Designing a nanobody against a DUF3343 protein

The target is a DUF3343 domain-containing protein from Candidatus Coproplasma, and the sequence used here may be just one domain of it.

Target sequence: MTEILAVFRSRTQAIDCKTKLCAHGVPAAVVATPSELKLGCGFSVKFPAGIQKTAKLIIARAGYSAFYGYVSMISGPNGYFIKKR

The binder is a nanobody of 125 residues.

Starting sequence: QVQLVESGGGSVQAGGSLRLSCAASGSTSGIESMGWFRQAPGKEREGVAALTTDSGKTYYADSVKGRFTVSLDNAKNTVYLQMNSLKPEDTALYYCAATELIPVGSLLPSKFSYWGQGTQVTVSA

The two are predicted to dock like this:
Amino acid sequence: MTEILAVFRSRTQAIDCKTKLCAHGVPAAVVATPSELKLGCGFSVKFPAGIQKTAKLIIARAGYSAFYGYVSMISGPNGYFIKKR
Amino acid sequence: QVQLVESGGGSVQAGGSLRLSCAASGSTSGIESMGWFRQAPGKEREGVAALTTDSGKTYYADSVKGRFTVSLDNAKNTVYLQMNSLKPEDTALYYCAATELIPVGSLLPSKFSYWGQGTQVTVSA
């Protein structure tokens, strides 16, 4: 299973992003940004890859100043893999 | 295209140490992680240790934590596996591998794109 992380440097913006996505029917959750990305302490909004076109449009229209970009999470048996784009 | 060349394998008595090296060459700019897998006779290839080249974050299989250390020399594009306190169950063919993905919590052979030829490690009781 593949999920997308929208990466933020602001906890407040990540929470707002999650709320906005959920209000538009996109299942979303706030998670800690994986430390393997070497982006410091931060928060990300996780959502299914299958709805990413809608999610990305909502995020782009919101214009978050602390938004960094997207990465993919690919599920494994006891963890996951991150693909940078 | 990435080429990986392992070295440093050999035979040692239980409790001993070995250091494996893996030199990477070719088009390495897309590589996000490098690491080590091993395969003992009659067993599936398993992840041993890996690191993310950008962040330096490491992963270790539970069976090797505290005994093995993975490290990277960026200037030489070389990943190392320092193996201490070796046990007979560590006997295996050890492979260097590289991928464009960042592993978190697990290493799957199917997610690694480039592989070395393997180097044998034999640990006698």

Numbering runs sequentially along each chain and follows no antibody scheme. All structures and outcomes here are predictions from models, and none has been checked by experiment.

The site has two parts. One is the target's helical stretch from Ser35 to Leu37, followed by Lys38. The other runs from Ile74 to Lys84, where two strands are joined by a turn at Pro77 and Asn78.

In the starting design, the nanobody's CDR3 loop lies along the second strand, with Ile102 and Val104 making backbone hydrogen bonds to target Ile82 and Tyr80. CDR2 faces target Ser35, Glu36 and Lys38, and Glu32 of CDR1 forms a salt bridge with target Lys84.

Each candidate carries one mutation in the nanobody and is compared with the incumbent, the best design up to that point.

1. Q: How does Gly56Arg, in CDR2, compare with the starting design? A: It scores below it. Gly56 has no steady contact with the target, and with arginine there the complex cannot be modelled with confidence. Glycine allows backbone shapes that other residues resist, so the loop may be disturbed in this setting, but no contact explains the result.

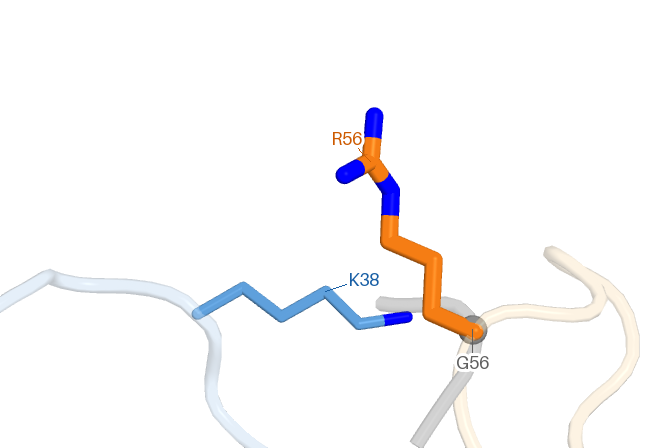
Gly56Arg near target Lys38, with the old side chain in gray, the new one in orange and target residues in blue, as in all the close-ups. Here and below, any dashes link polar atoms that lie close in one sampled model; the text goes by what most predictions agree on, which may be fewer bonds.

2. Q: What happens with Lys111Glu, in CDR3? A: The candidate scores below the incumbent. Lys111 rests against target Phe81, whereas the glutamate version has no reliable predicted pose. Lysine's long hydrocarbon stem and positive tip both suit an aromatic ring, and a shorter, negative side chain is plausibly a poorer partner.

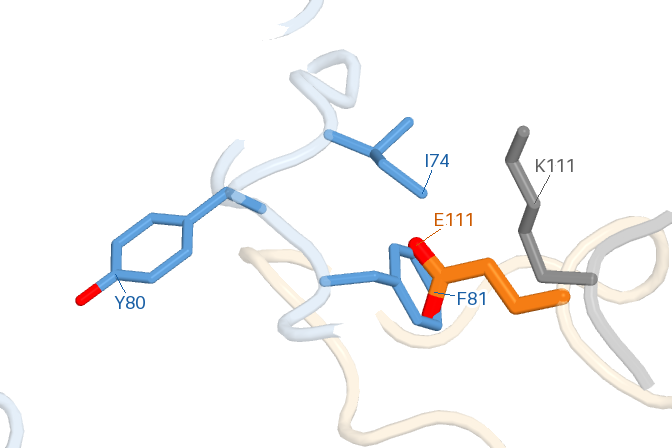
Lys111Glu laid onto the earlier design's pose, with target Ile74, Tyr80 and Phe81.

3. Q: How does Gly105Val, also in CDR3, fare? A: It scores below the incumbent. Gly105 only grazes target Asn78 and Gly79, and the valine candidate cannot be placed with confidence. Valine branches right next to the backbone, which may be awkward where the loop passes the target's turn.

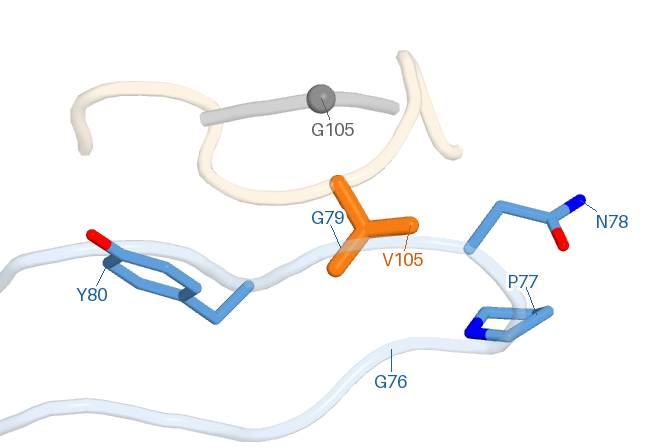
Gly105Val laid onto the earlier design's pose, beside target Gly76 to Tyr80.

4. Q: What does Thr52Asn do in CDR2? A: This candidate scores above the incumbent and replaces it. Threonine and asparagine alike only brush target Glu36. The contacts change in CDR3 instead, where the nanobody's Ser106 leaves target Asn78 and settles against Gly79 and Phe81. The benefit may therefore be indirect, coming from how the loops sit.

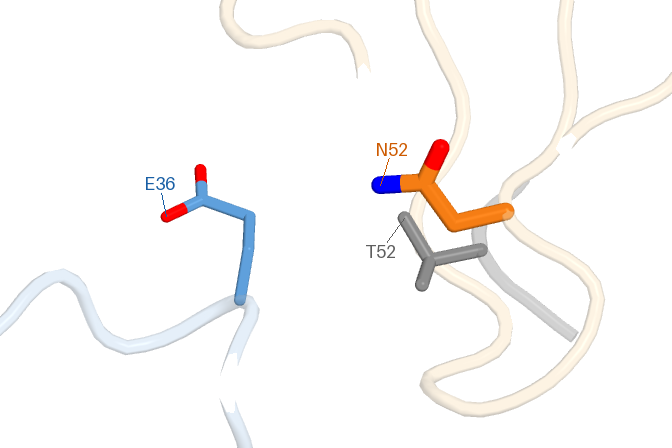
Thr52Asn beside target Glu36.

5. Q: With Asn52 in place, what is the effect of Ser55Trp in CDR2? A: The candidate scores far below the incumbent. Ser55 sits against target Lys38, and tryptophan leaves the binding pose uncertain. A likely reading is that the large double ring does not fit where a small polar side chain lies close to the target.

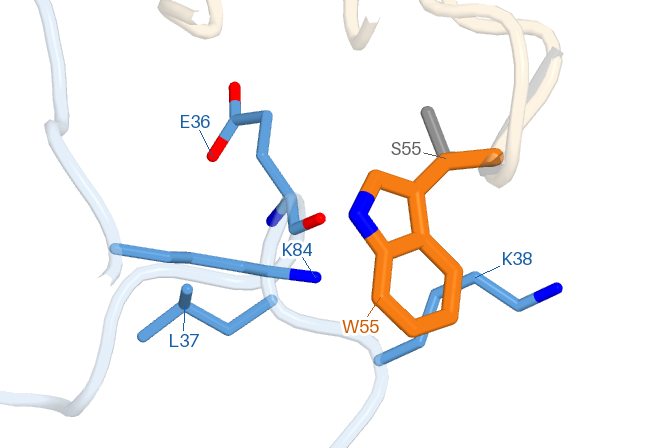
Ser55Trp laid onto the earlier design's pose, with target Glu36, Leu37, Lys38 and Lys84.

6. Q: Where does Ser106Pro, in CDR3, land? A: Far below the incumbent. Ser106 lies against target Gly79 and Phe81, but no dependable pose emerges with proline. Proline restricts the backbone and has neither serine's hydroxyl nor its amide hydrogen, any of which could matter so near the target's turn.

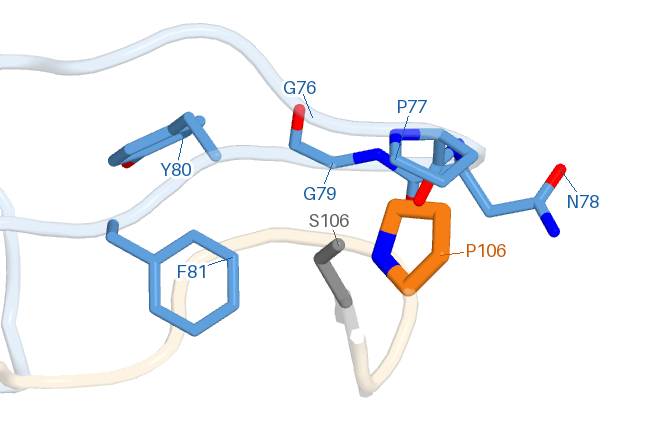
Ser106Pro laid onto the earlier design's pose, beside target Gly76 to Phe81.

7. Q: What follows from Asp54Tyr, in CDR2? A: It scores far below the incumbent. Asp54 makes a backbone hydrogen bond to target Lys38, while the tyrosine candidate has no trustworthy pose. The mutation trades a small negative side chain for a bulky neutral one near target Lys38 and Lys84, so both charge and size may count.

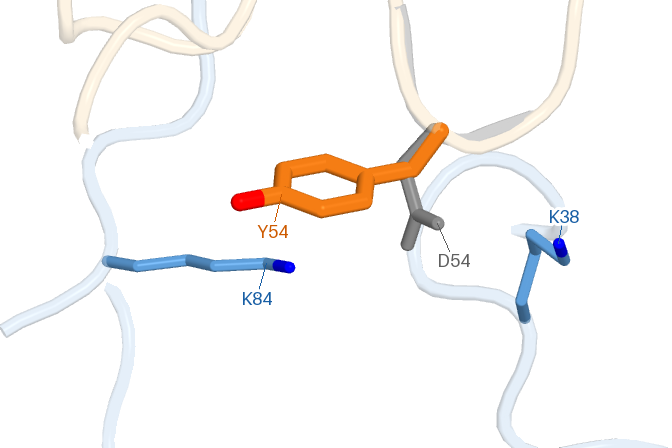
Asp54Tyr laid onto the earlier design's pose, with target Lys38 and Lys84.

8. Q: How does Lys57His, in CDR2, compare? A: Histidine scores far below lysine. Lys57 lies along target Glu36 and forms a salt bridge with it, and after the mutation the pose is uncertain. Histidine is shorter and mostly uncharged, so it may offer neither the ion pair nor enough reach to pack well instead.

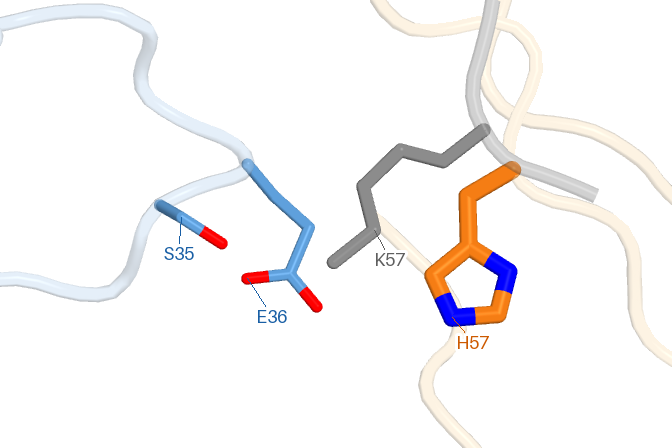
Lys57His with target Ser35 and Glu36.

9. Q: What does Gly56Arg do in the design that carries Asn52? A: This time it scores above the incumbent and is carried forward. Neither glycine nor arginine holds a steady contact with the target, so the contacts do not explain the gain. Only position 52 differs from the first candidate, which suggests that these nearby CDR2 positions influence each other. A mutation's value can depend on its background.

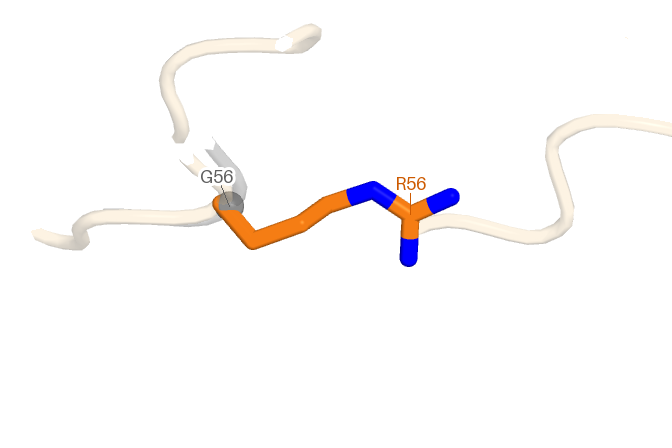
Gly56Arg, with no target residue close enough to be drawn.

10. Q: What is the result of Ser33Ala, in CDR1? A: The candidate scores far below the incumbent, which now carries Asn52 and Arg56. Ser33 has no steady contact with the target, yet the alanine version cannot be posed reliably. Only a hydroxyl is removed. It may support the nanobody's own loops, although the interface contacts cannot show this.

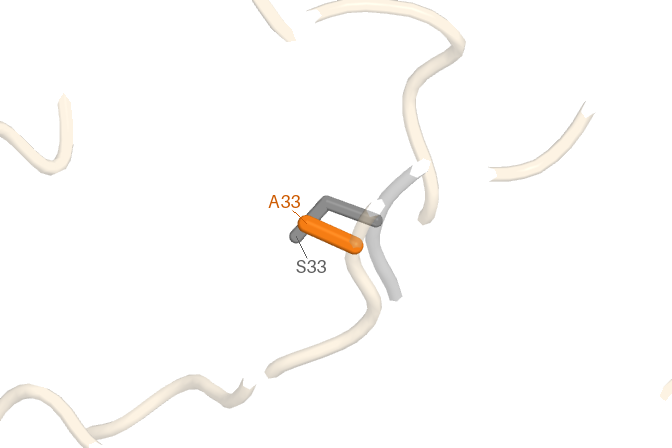
Ser33Ala, with no target residue near enough to appear.

11. Q: What comes of Asn52Tyr, in CDR2? A: Tyrosine scores far below asparagine. Asn52 makes only glancing contact with target Glu36, and the tyrosine candidate has no well-defined pose. Since threonine and asparagine both fit here, the position seems suited to a small polar residue, with little room for a ring.

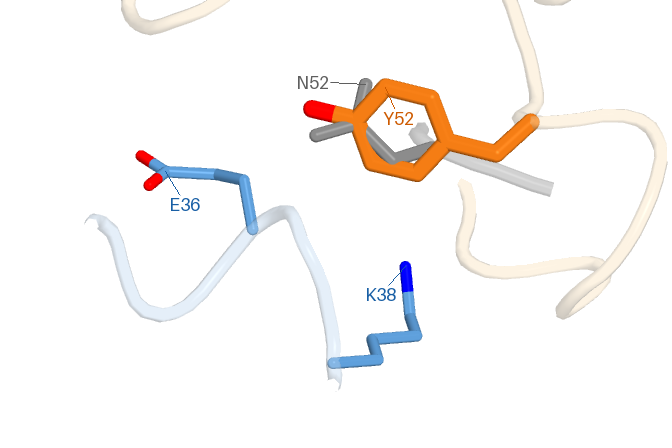
Asn52Tyr with target Glu36 and Lys38.

12. Q: How does Ser106Trp, in CDR3, turn out? A: It scores far below the incumbent. Tryptophan keeps serine's contacts with target Gly79 and Phe81 and spreads onto Gly76, Pro77 and Asn78. Meanwhile the nanobody's Leu108 loses target Pro77, and its Leu101 loses target Ile74. The ring may be displacing its neighbours, so a wider footprint for one residue need not improve the whole interface.

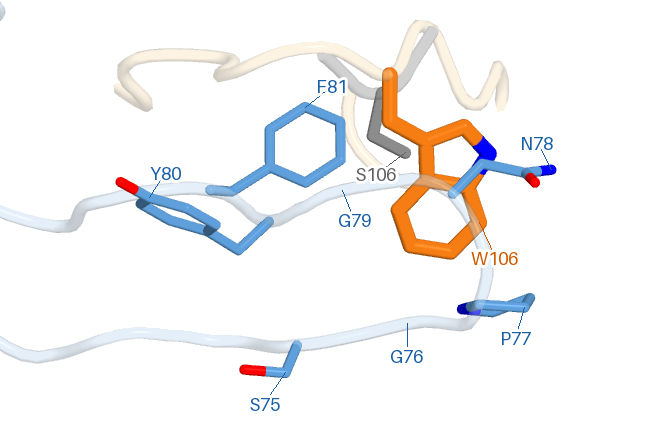
Ser106Trp beside target Ser75 to Phe81.

13. Q: What does Lys111Tyr do in CDR3? A: The candidate scores far below the incumbent. Lysine leans on target Phe81, and one might expect tyrosine to stack there, but the complex is no longer predicted with confidence. As with glutamate, losing lysine's positive charge or its long, flexible shape may be the cost.

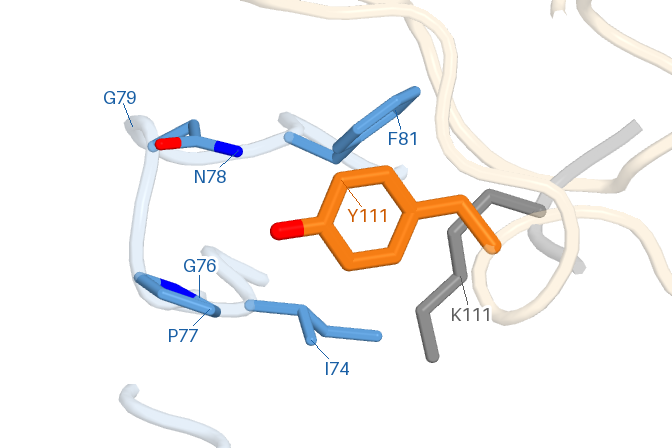
Lys111Tyr with target Ile74, Gly76 to Gly79, and Phe81.

14. Q: What is the effect of Pro103Val, in CDR3? A: It scores far above the incumbent and takes its place. Both residues pack against target Phe81, and the only contact change is that the nanobody's Leu101 lets go of target Ile74, so contacts alone do not explain the gain. Position 103 lies between Ile102 and Val104, which pair with the target's strand. Valine favors an extended backbone and may suit that pairing better than proline while staying hydrophobic.

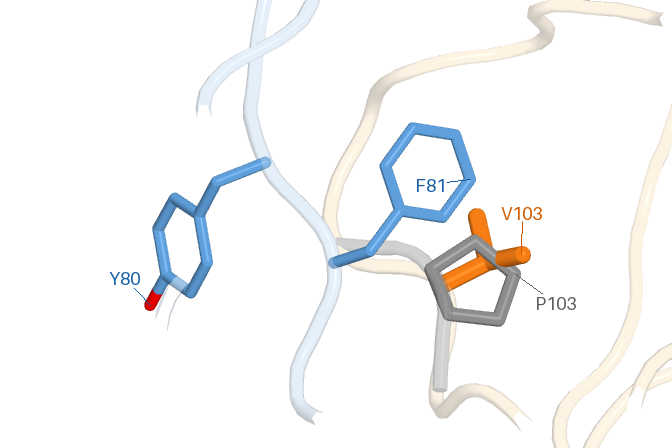
Pro103Val with target Tyr80 and Phe81.

15. Q: With Val103 carried forward, how does Lys111Pro fare in CDR3? A: It scores far below the incumbent. Proline still touches target Phe81, as lysine does, so merely keeping that contact is not enough. It lacks lysine's length and charge, and may also constrain this end of the loop.

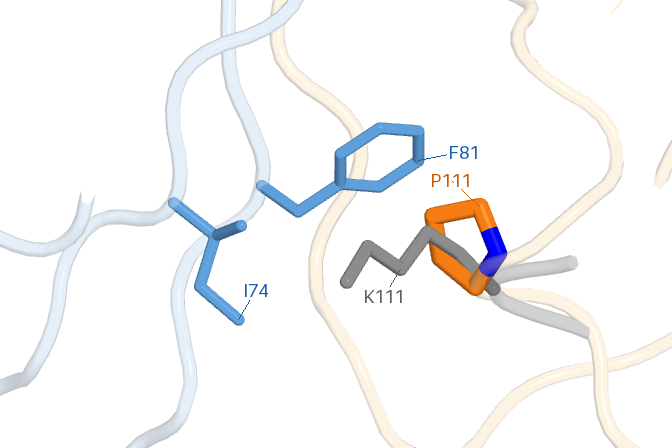
Lys111Pro with target Ile74 and Phe81.

16. Q: Where does Ile102Thr, in CDR3, stand? A: Far below the incumbent. Ile102 packs against target Glu36, Ile82 and Lys84, and its backbone hydrogen-bonds to that of Ile82. With threonine, the pose becomes uncertain. Threonine is similarly branched but smaller and polar, so it probably fills this spot between the two parts of the site less well.

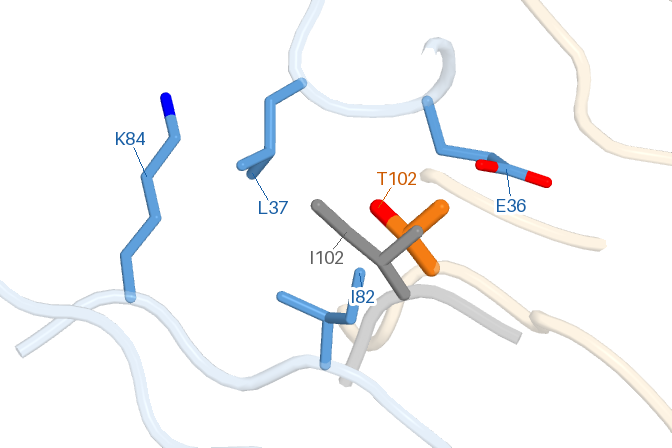
Ile102Thr with target Glu36, Leu37, Ile82 and Lys84.

17. Q: What happens with Gly105Arg, in CDR3? A: It scores about level with the incumbent, which stays. Arginine, like glycine, only skims target Pro77 to Tyr80, and the nanobody's Glu32 gains a packing contact with target Lys84 to no clear benefit. An unbranched stem may be easier to accommodate here than valine, although valine was tried in a different background.

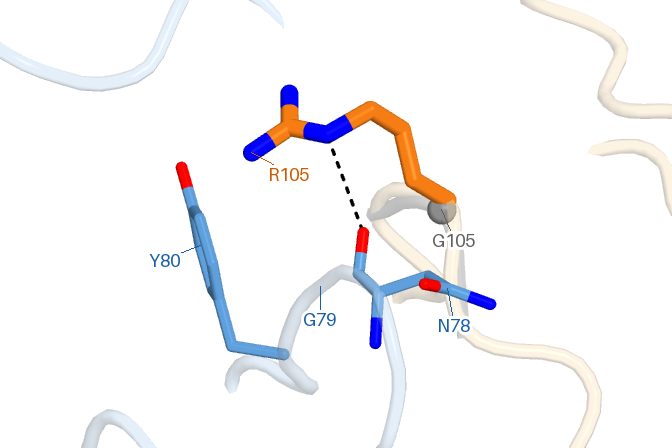
Gly105Arg with target Asn78, Gly79 and Tyr80.

18. Q: What does Lys57Tyr do in CDR2? A: The two designs score about the same, and the incumbent keeps its lysine. Lys57 hydrogen-bonds to target Ser35 and both packs and forms a salt bridge with Glu36. Tyrosine gives up those polar bonds but packs against both residues. The salt bridge thus appears replaceable, perhaps by a ring that reaches further than histidine's.

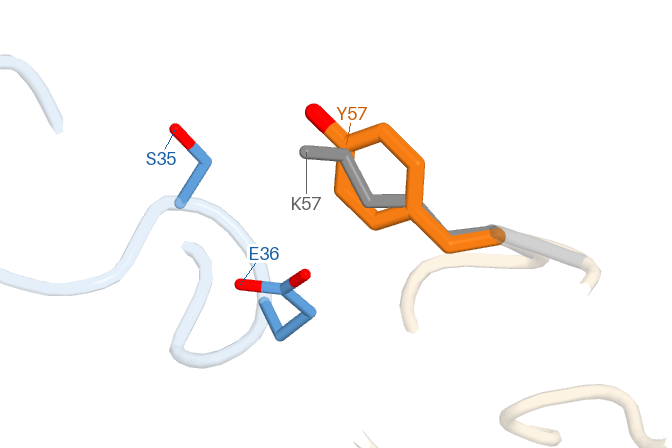
Lys57Tyr with target Ser35 and Glu36.

19. Q: How does Tyr59Lys, in CDR2, compare? A: It scores far below the incumbent. Tyr59 hydrogen-bonds to target Glu36, and the lysine candidate yields no credible pose. A positive charge looks attractive near a glutamate, but a rigid ring holding its hydroxyl in place may serve better, especially with the nanobody's Lys57 already paired to Glu36.

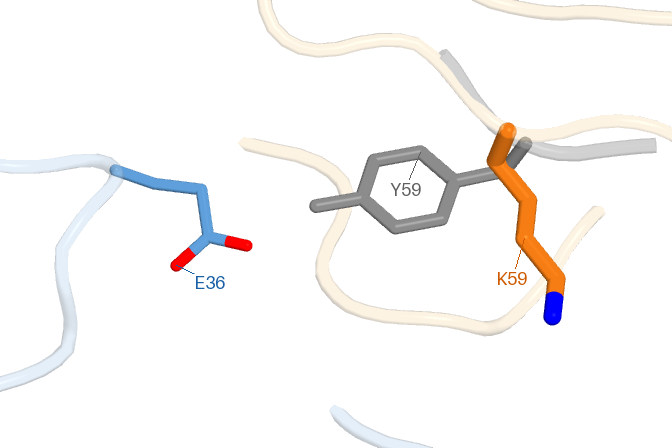
Tyr59Lys with target Glu36.

The best design overall carries Thr52Asn, Gly56Arg and Pro103Val. It scores far above the starting design, and its interface is predicted with confidence.

Final sequence: QVQLVESGGGSVQAGGSLRLSCAASGSTSGIESMGWFRQAPGKEREGVAALNTDSRKTYYADSVKGRFTVSLDNAKNTVYLQMNSLKPEDTALYYCAATELIVVGSLLPSKFSYWGQGTQVTVSA

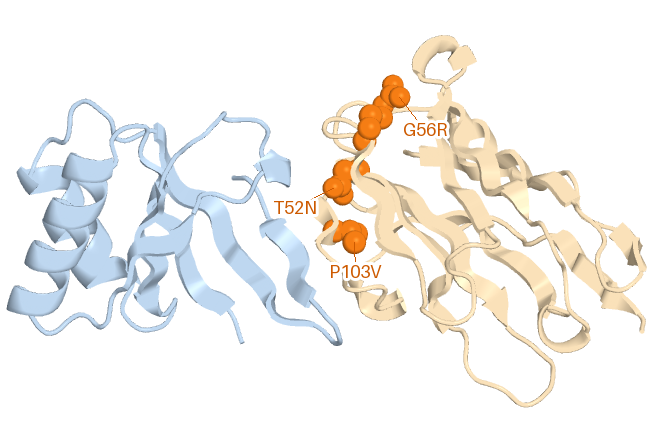
The whole final complex, with the target in pale blue, the nanobody in pale orange and the side chains that differ from the start as orange spheres.

What does this target want from a binder? The predictions favor an extended, hydrophobic CDR3 segment paired with the target's strand from Tyr80 to Ile82. The nanobody's Ile102 and Val104 supply the backbone hydrogen bonds, with valine preferred to proline between them. Target Phe81 is surrounded by the nanobody's Leu101, Val103, Ser106, Leu108 and Lys111. Lysine outscores every replacement tried at 111, and position 106 does best with the small serine, which in the final design hydrogen-bonds to the backbone of target Pro77.

On the other side, the predictions favor well-placed polar partners. Target Glu36 is met by the nanobody's Tyr59 and Lys57, with tyrosine an equal alternative at 57. Target Lys38 and Lys84 form salt bridges with the nanobody's Asp54 and Glu32, respectively. Ser33 and Asn52 are preferred despite little or no contact, and Arg56 helps only with Asn52 present, of the two backgrounds tried.

The predictions argue against bulky aromatic rings at binder positions 52, 54, 55, 106 and 111, and against proline at 103, 106 and 111. They also disfavor alanine at 33, histidine at 57, lysine at 59, threonine at 102, valine at 105 and glutamate at 111.